# Antibody mutants against an AsnC-type transcription regulator

The target is an AsnC-type transcription regulator from Allomeiothermus silvanus.

Target sequence: MWNSMNPNAADQLAEAKRKAEELQREARTHALLRSTRQSGQPSVSAYVFVSCIRPKAVRRNLRRLPGVVKADALAGSSEAIVVVQEQSREGLEALLNRIRDLPGVLAANFKLAA

Starting antibody Fv, numbered sequentially along each chain: VH: EVQLQESGPSLVKPSQTLSLTCSVTGDSSDLDEYSWIRKFPGNKLEYMGYILYDDYTGYHPSLKSRISITRDTSKNQHYLQLSSVTTEDTATYYCANKPSGYWGEGTLVTVSA VL: DIVLTQSPATLSVTPGDSVSLSCRASQSVGEELHWYQQKSHESPRLLIKYASTLQSGIPSRFSGSGSGTDFTLSINSVETEDFGMYFCQQTNTEISTFGGGTKLEIK

Here is the predicted structure of the unmutated complex.
């Protein structure tokens, strides 16, 4: 019955953190490229950390949402990390709630990209 | 708009299996998630489990050996079975839909000898 | 399990009063906290989802705030139709949990 101090969970968390850091760096690069290629519209980017029941199934549905630039399921965990972009803070918050409403999503949190 | 209605027997004897149906009408999606929740005397609520659009389920650990949630998409119905009931299973039973947040009206089930 | 503690258990007020109801989580649930109202003989009714998002069709006198472990449902100028039970739900875990409820009653 012991599972809260599972050594494999600690290793999985460390791997998830490394992947999150890699996706954050990639998202910043992507945002910079989009701003230099100017579409004439301002944009707001964020990383969304998603807790979910079946991350590969959730990743498929995430990739279909307008505003999702990239989504990955984290290996060996119940998590996905998502790069999102919208035209306003209000649009970003609406997208966050659409993510939370997807089947199998437990939680989602975002941090704005710099 | 989604509407949910629970149905089933209002009285069940100890050791029997409680079987309930959730009938869904209105504007639901084939991707929606459904849950069963019960409210005990004294207003304590317990989330019992869920079923996803492809029949994947998850259950409260204390119920895992006795609970089954299933569905029939052709009838737009979801089912709860809870085996080996005791008087501690007396509660009002609800089904609920994600993403709408709607619950059914609930059905009181009394477990009594 | 994440335990949600609601306070007060009962709140007696006069229509027109403004009130706040508390829900505290034993560990962080981010913004995955939802508020419901249940009047006698009625279905639970979603008021606020994701801590602060007002559900469509809910009067604007209802509002929610908080994140992490401390959450508040506020009712500005209580109306007679608002009396009943209020409970919070967290969905940060696969098996969600509910608070014990606050009964809002007429003084």
């Amino acid at each position: 019955m012991w599972n809260s101090m599972n050594p494999n969970a600690a290793d999985q968390l460390a791997e998830a953190k490394r992947k999150a850091e890699e996706l954050q760096r990639e998202a910043r690069t992507h945002a910079l490229l989009r701003s230099t290629r100017q579409s004439g519209q301002p944009s707001v980017s964020a990383y969304v950390f998603v807790s979910c029941i079946r991350p590969k199934a959730v990743r498929r549905n995430l990739r279909r949402l307008p505003g999702v630039v990239k989504a990955d399921a984290l290996a060996g965990s119940s998590e996905a990390i998502v790069v999102v972009q919208e035209q306003s803070r209000e649009g970003l918050e609406a997208l966050l709630n659409r993510i939370r409403d997807l089947p199998g999503v437990l939680a989602a949190n975002f941090k704005l990209a710099a | 708009e989604v509407q949910l209605q629970e149905s089933g027997p209002s009285l069940v004897k100890p050791s029997q299996t409680l079987s309930l149906t959730c009938s869904v009408t209105g504007d639901s999606s084939d991707l929606d998630e459904y849950s069963w929740i019960r409210k005990f005397p004294g207003n304590k609520l317990e989330y019992m489990g869920y079923i996803l659009y492809d029949d994947y389920t998850g259950y409260h650990p204390s119920l895992k050996s006795r609970i089954s949630i299933t569905r029939d998409t052709s009838k737009n119905q979801h089912y709860l079975q809870l085996s080996s009931v005791t008087t501690e299973d007396t509660a009002t039973y609800y089904c609920a839909n994600k993403p709408s947040g709607y619950w059914g009206e609930g059905t009181l089930v009394t477990v009594s000898a | 399990d994440i335990v949600l503690t609601q306070s007060p258990a009962t709140l007696s007020v006069t229509p027109g009063d403004s009130v706040s109801l508390s829900c505290r989580a034993s560990q962080s649930v981010g913004e995955e906290l939802h508020w419901y109202q249940q009047k006698s003989h009625e279905s639970p009714r979603l008021l606020i989802k994701y801590a602060s998002t007002l559900q469509s069709g809910i009067p604007s006198r209802f509002s929610g705030s908080g994140s992490g472990t401390d959450f508040t449902l506020s009712i500005n100028s209580v109306e007679t139709e608002d009396f009943g039970m209020y409970f919070c739900q967290q969905t940060n875990t696969e098996i969600s949990t509910f608070g014990g409820g606050t009964k809002l009653e007429i003084k």

All structures and changes in binding described here are computed, not measured.

## The light chain and the target helix

The binder bearing light-chain lysine 49 to histidine, tyrosine 50 to glutamine and glutamate 94 to valine is predicted to fall far short of the starting design, which remains the template. In the template, Lys49 forms a salt bridge with target Asp101, Tyr50 lies against target Asn97 and Arg100 while hydrogen bonding to the same helix, and Glu94 rests on target Ile53. The mutant cannot be placed reliably, and no single mutation can be blamed.

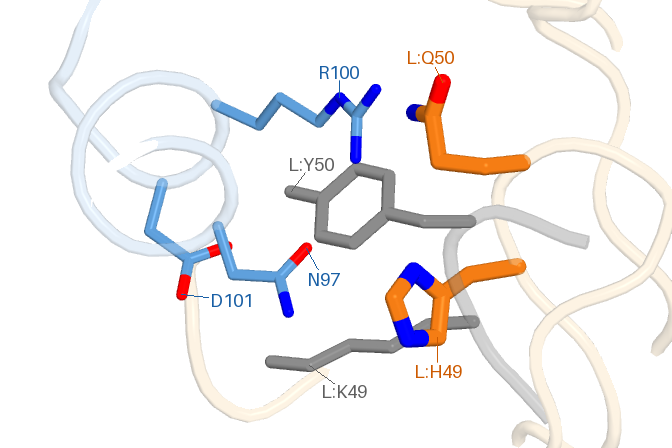
Light-chain tyrosine 50 to glutamine and lysine 49 to histidine, with old side chains gray, new ones orange and target Asn97, Arg100 and Asp101 blue. Throughout, dashed lines are the polar contacts of just the one model drawn; the text counts only contacts that most of the models share.

The mutant with light-chain glutamate 31 to glutamine and glutamine 55 to methionine is predicted to bind more tightly, and becomes the template. Position 31, in CDR-L1, trades its salt bridge with target Arg100 for a hydrogen bond. Position 55 has no lasting target contact as either residue. The contacts do not explain the gain.

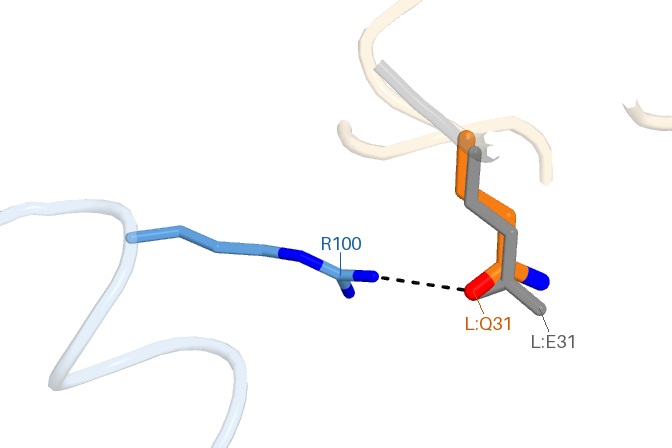
Light-chain glutamate 31 to glutamine, beside target Arg100.

Following light-chain threonine 53 to glutamine, the binder is expected to bind less tightly. This CDR-L2 position keeps its hydrogen bond to target Asn97, but nearby light-chain Tyr50 loses its packing on Asn97 and its bond to the target Asp101 backbone. The longer side chain may reach the same partner only by unsettling its neighbor.

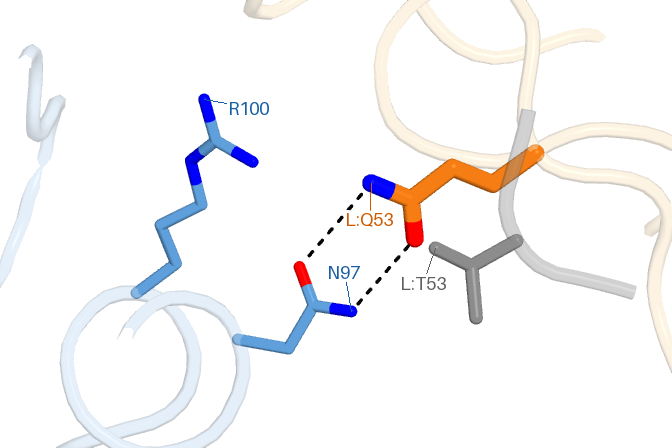
Light-chain threonine 53 to glutamine, with target Asn97 and Arg100.

## CDR-H2 and the target around Ile53

For heavy-chain tyrosine 53 to arginine, aspartate 54 to glutamine and proline 99 to arginine, predicted binding is much lower. In the template, Tyr53 hydrogen bonds to target Asn61 and covers target Pro103, Asp54 pairs with target Arg54, and Pro99 sits against target Asp101. The mutant has no dependable pose. Adding positive charge and removing an acid near an arginine-rich surface is one possible cause.

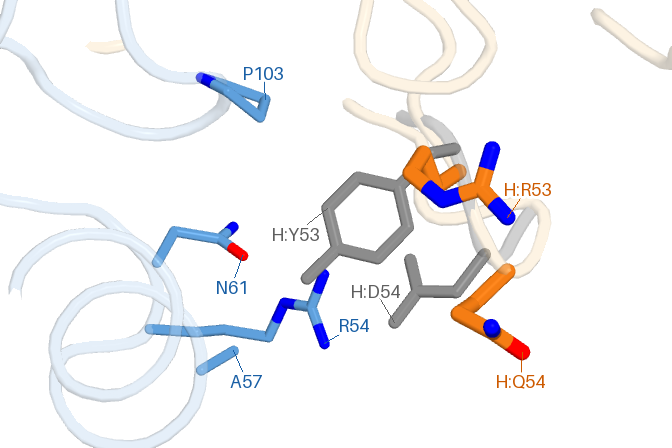
Heavy-chain tyrosine 53 to arginine and aspartate 54 to glutamine, laid onto the template's pose near target Arg54, Ala57, Asn61 and Pro103.

The next mutation is heavy-chain tyrosine 50 to aspartate. Predicted affinity worsens sharply, and the model settles on no clear complex. The tyrosine ring lies against target Ile53, a nonpolar side chain that a short, charged aspartate is probably unable to cover.

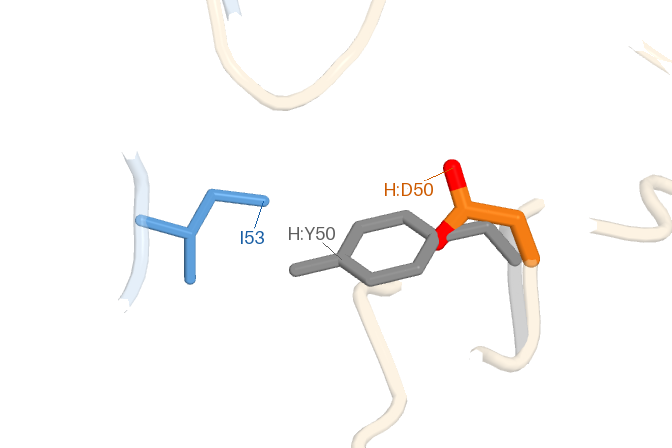
Heavy-chain tyrosine 50 to aspartate, laid onto the template's pose beside target Ile53.

## Target Asp101 and its surroundings

The binder bearing light-chain lysine 49 to aspartate is predicted to underperform the template by a wide margin, with no trustworthy pose. Although it belongs to the framework, Lys49 supplies the salt bridge to target Asp101. Reversing its charge likely turns attraction into repulsion.

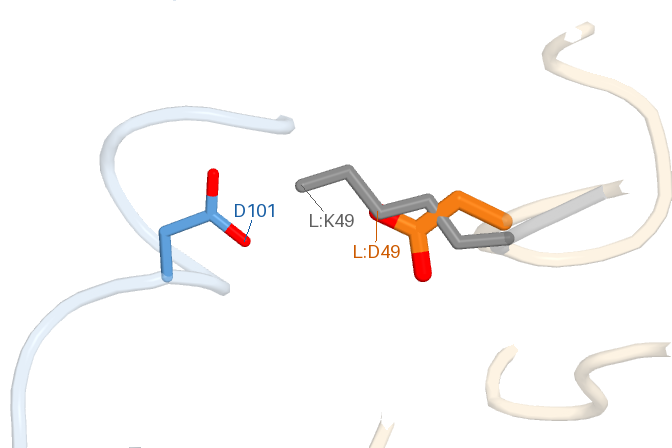
Light-chain lysine 49 to aspartate, laid onto the template's pose beside target Asp101.

The mutant with heavy-chain leucine 52 to valine and light-chain threonine 53 to asparagine is predicted to bind about as tightly as the template, and is not carried forward. Leu52 only grazes target Arg54, Pro103 and Gly104, whereas the valine settles against Pro103. The asparagine keeps the hydrogen bond to target Asn97, and may fit better than glutamine because it is shorter. Perhaps offsetting the new packing, heavy-chain Glu33 and light-chain Glu32 lose their bonds to the target backbone at Gly104 and Ala108, respectively.

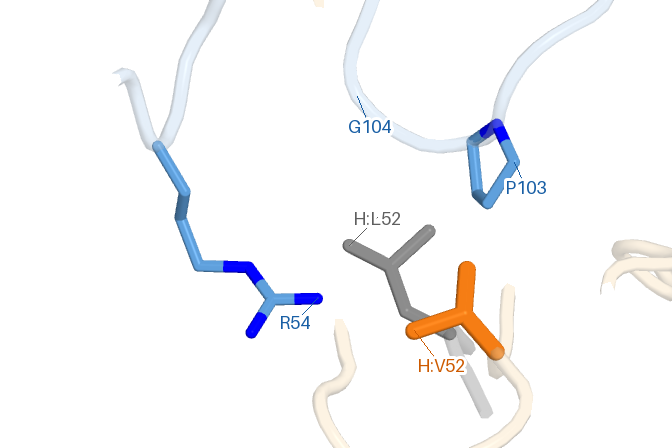
Heavy-chain leucine 52 to valine, with target Arg54, Pro103 and Gly104.

Following heavy-chain lysine 98 to threonine, the binder is expected to bind far less tightly. This CDR-H3 lysine runs along target Asp101 and hydrogen bonds to the backbone of target Arg100, Leu102 and Val105, where the helix gives way to a loop. Carbonyl oxygens at a helix end are good partners for a positive amino group. Threonine has neither the reach nor the charge, which may be why no reliable pose emerges.

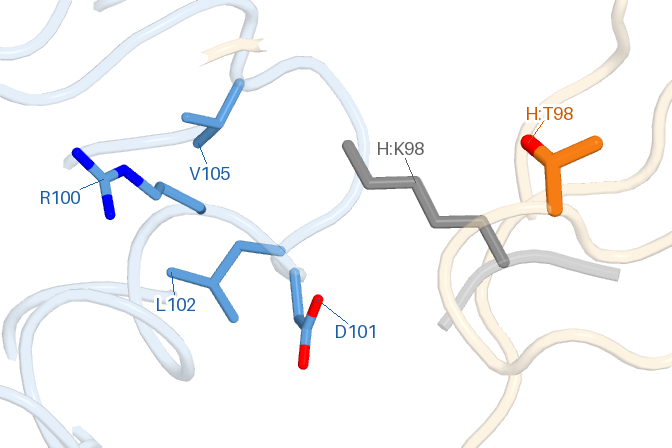
Heavy-chain lysine 98 to threonine, laid onto the template's pose near target Arg100, Asp101, Leu102 and Val105.

For heavy-chain proline 99 to alanine with light-chain glutamine 31 to glutamate and threonine 91 to valine, predicted binding is higher, and this mutant becomes the template. Glu31 restores the original salt bridge with target Arg100. Ala99 only brushes target Asp101, where proline rests against it, and position 91 stays in marginal contact with target Leu106. Elsewhere, heavy-chain Leu31 gains packing on target Asn61 and Pro103, and heavy-chain Glu33 on Pro103, while light-chain Glu32 loses it on Leu106. The heavy chain may be seating more closely, but the credit cannot be divided among the mutations.

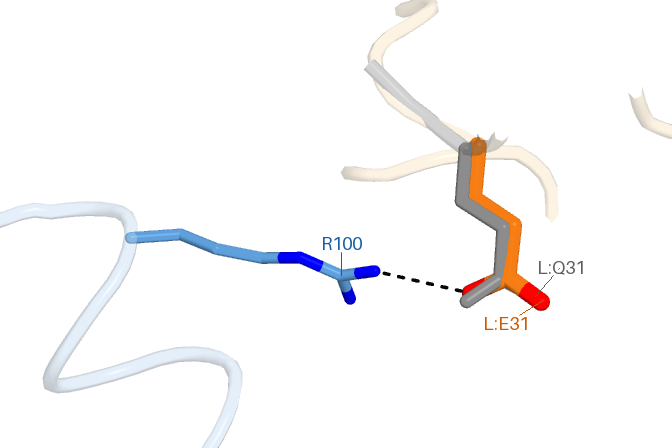
Light-chain glutamine 31 to glutamate, beside target Arg100.

Next come heavy-chain alanine 99 to phenylalanine and light-chain valine 91 to tyrosine. Predicted affinity drops steeply. Phe99 lies against target Asp101, Tyr91 still only skims target Leu106, and light-chain Glu32 regains its packing on Leu106. These added contacts do not account for the loss. The rings may crowd the space between the antibody chains, or Phe99 may shield the target's aspartate from water.

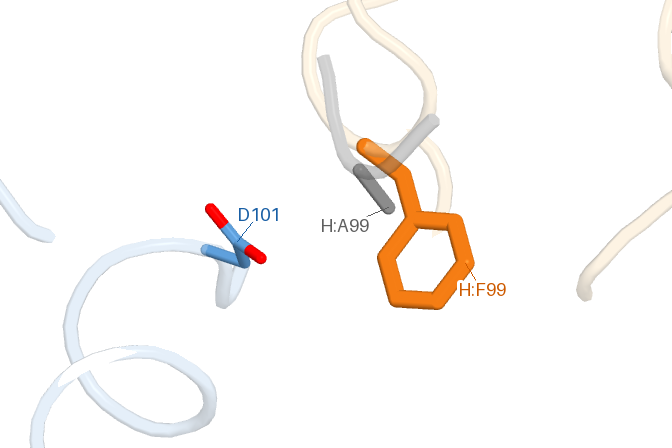
Heavy-chain alanine 99 to phenylalanine, beside target Asp101.

## The Pro103 loop and the adjoining helix

The binder bearing heavy-chain glutamate 33 to glutamine is predicted to outperform the template, and replaces it. Either side chain at this CDR-H1 position rests on target Pro103 and hydrogen bonds to the target Gly104 backbone, so the difference probably lies in charge. Glutamate is costly to bury without a positive partner, whereas glutamine has nearly the same shape, is neutral and can donate a hydrogen bond as well as accept one.

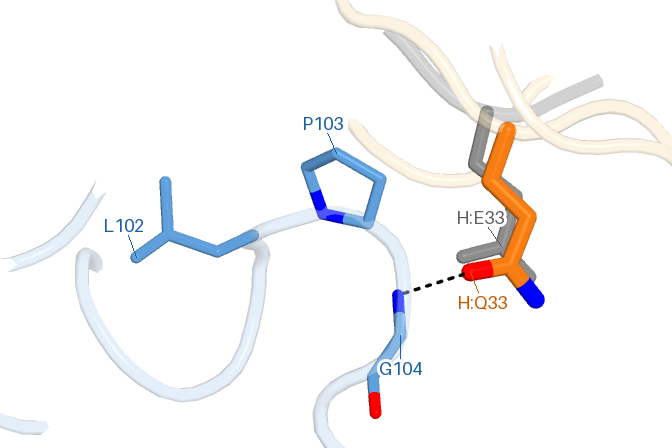
Heavy-chain glutamate 33 to glutamine, with target Leu102, Pro103 and Gly104.

The mutant with heavy-chain tyrosine 50 to glycine and light-chain tyrosine 50 to aspartate is predicted to bind far less tightly, and has no convincing pose. Glycine leaves nothing to cover target Ile53. The aspartate replaces a ring that lies on target Asn97 and Arg100 and hydrogen bonds to target Asp101, bringing like charges together. Either change could be responsible.

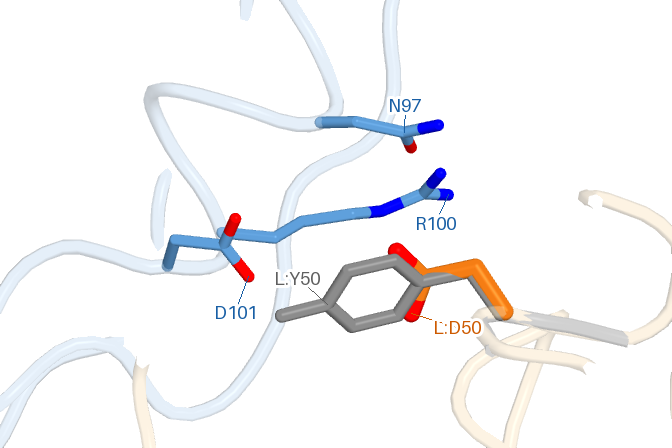
Light-chain tyrosine 50 to aspartate, laid onto the template's pose near target Asn97, Arg100 and Asp101.

Following heavy-chain glutamine 33 to isoleucine, heavy-chain tyrosine 53 to glutamine and light-chain glutamate 31 to tyrosine, the binder is expected to bind much more weakly. Isoleucine's side chain cannot hydrogen bond to target Gly104, position 53 loses the ring that covers target Pro103, and tyrosine cannot form the salt bridge with target Arg100. The mutant's placement is uncertain, and these effects cannot be separated.

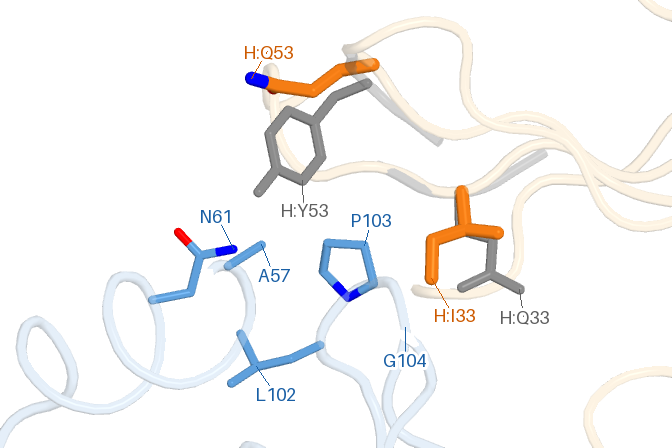
Heavy-chain glutamine 33 to isoleucine and tyrosine 53 to glutamine, laid onto the template's pose near target Ala57, Asn61, Leu102, Pro103 and Gly104.

For heavy-chain lysine 98 to glutamine, predicted binding is far lower. The glutamine bonds to the target Asp101 backbone in place of lysine's partners, target Arg100, Leu102 and Val105. The pose shifts, and heavy-chain Gln33 and light-chain Glu32 lose their packing on target Pro103 and Arg100, respectively. Together with the threonine mutant, this suggests that the site needs lysine's length and charge, and that polarity is not enough.

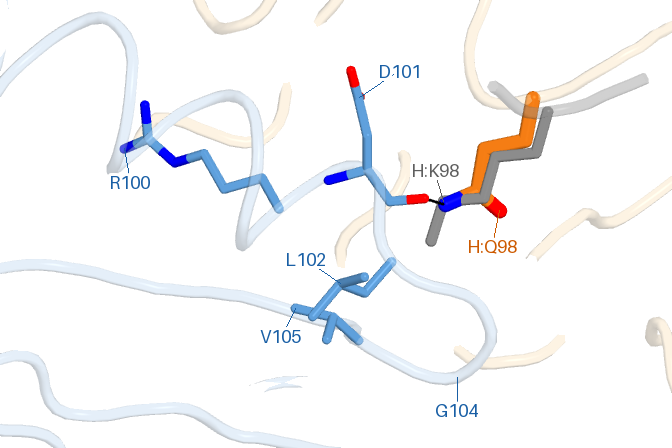
Heavy-chain lysine 98 to glutamine, with target Arg100, Asp101, Leu102, Gly104 and Val105.

## The interface rim and target arginines

Another mutant combines heavy-chain leucine 31 to isoleucine, heavy-chain aspartate 54 to arginine and light-chain asparagine 92 to glutamine. Predicted affinity worsens. Position 54 gives up its salt bridge with target Arg54 and finds no steady partner. Ile31 keeps a faint contact with target Pro103 but leaves target Asn61 and Arg64, and position 92 still just skims target Leu106 and Ala107. Heavy-chain Tyr53 gains packing on target Ala57, while light-chain Glu32 loses it on target Arg100. The charge reversal is the likeliest cause, though it is not tested alone.

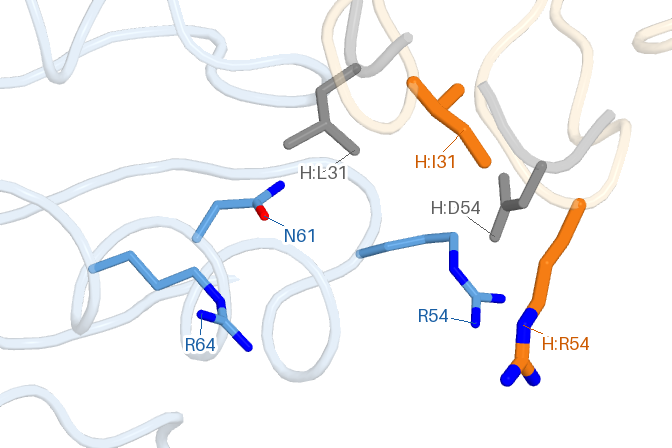
Heavy-chain leucine 31 to isoleucine and aspartate 54 to arginine, with target Arg54, Asn61 and Arg64.

The binder bearing heavy-chain tyrosine 53 to asparagine and light-chain tyrosine 50 to threonine is predicted to perform like the template, which is retained. The asparagine preserves the contacts with target Asn61 and Pro103. The threonine keeps only the packing on target Arg100, and light-chain Glu31 and Glu32 lose their salt bridges to that arginine. Meanwhile, heavy-chain Asp30 gains a salt bridge with target Arg64, and heavy-chain Leu31 settles against target Arg64 and Leu102. Gains on the heavy chain appear to balance losses on the light chain.

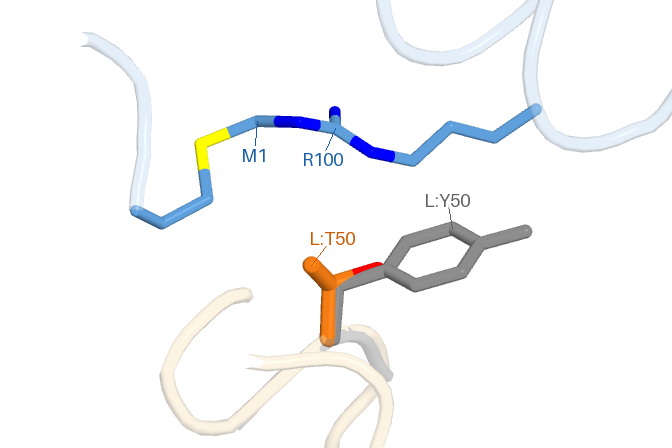
Light-chain tyrosine 50 to threonine, with the template laid onto the mutant's pose near target Met1 and Arg100.

The light-chain valine 91 to threonine mutant is predicted to bind about as tightly as the template, so valine stays. The similarly shaped side chains both graze target Leu106, although light-chain Glu32 loses its packing on target Arg100 in the mutant. This suggests that valine contributes little to the gain of the triple mutant that introduces it.

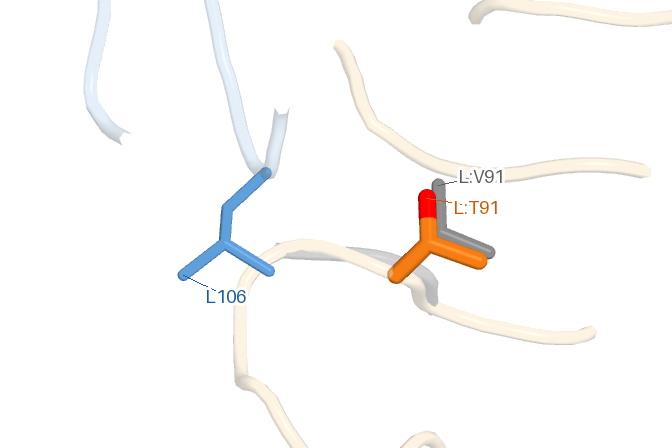
Light-chain valine 91 to threonine, beside target Leu106.

## What the target wants from a binder

The best design carries heavy-chain glutamate 33 to glutamine and proline 99 to alanine, with light-chain glutamine 55 to methionine and threonine 91 to valine. It is predicted to bind far better than the starting design, with a confidently modelled interface.

Final sequence: VH: EVQLQESGPSLVKPSQTLSLTCSVTGDSSDLDQYSWIRKFPGNKLEYMGYILYDDYTGYHPSLKSRISITRDTSKNQHYLQLSSVTTEDTATYYCANKASGYWGEGTLVTVSA VL: DIVLTQSPATLSVTPGDSVSLSCRASQSVGEELHWYQQKSHESPRLLIKYASTLMSGIPSRFSGSGSGTDFTLSINSVETEDFGMYFCQQVNTEISTFGGGTKLEIK

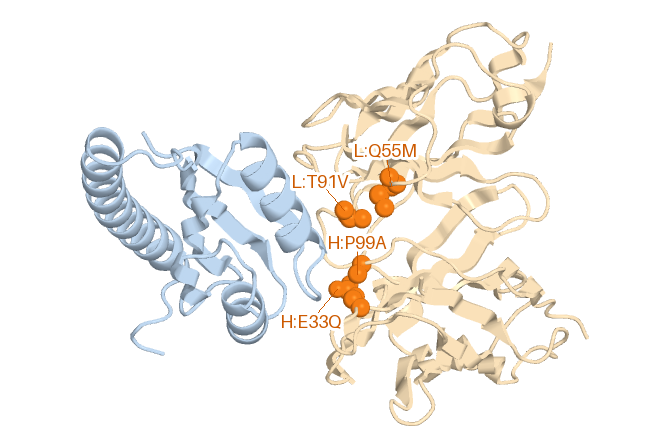
The final complex, with the target pale blue, the binder pale orange and side chains that differ from the start as orange spheres.

The predictions favor lysine at heavy-chain 98, reaching the backbone at the end of the target helix, and at light-chain 49, opposite target Asp101. They favor tyrosine at heavy-chain 50 over target Ile53, and neutral glutamine at heavy-chain 33 against target Pro103 and Gly104. Each of these preferences is supported by a single mutation.

Less directly, they favor acids facing the target's arginines: heavy-chain Asp54 at Arg54, and light-chain Glu31 and Glu32 at Arg100, although glutamine also serves at light-chain 31. A short polar residue suits light-chain 53, beside target Asn97. The tyrosines at heavy-chain 53 and light-chain 50 contribute to the interface, but can give way together to asparagine and threonine.

The predictions disfavor replacing either lysine with a neutral or acidic residue where this is tested, stripping the ring from heavy-chain 50, lengthening light-chain 53 to glutamine, and placing bulky rings at heavy-chain 99 and light-chain 91 together.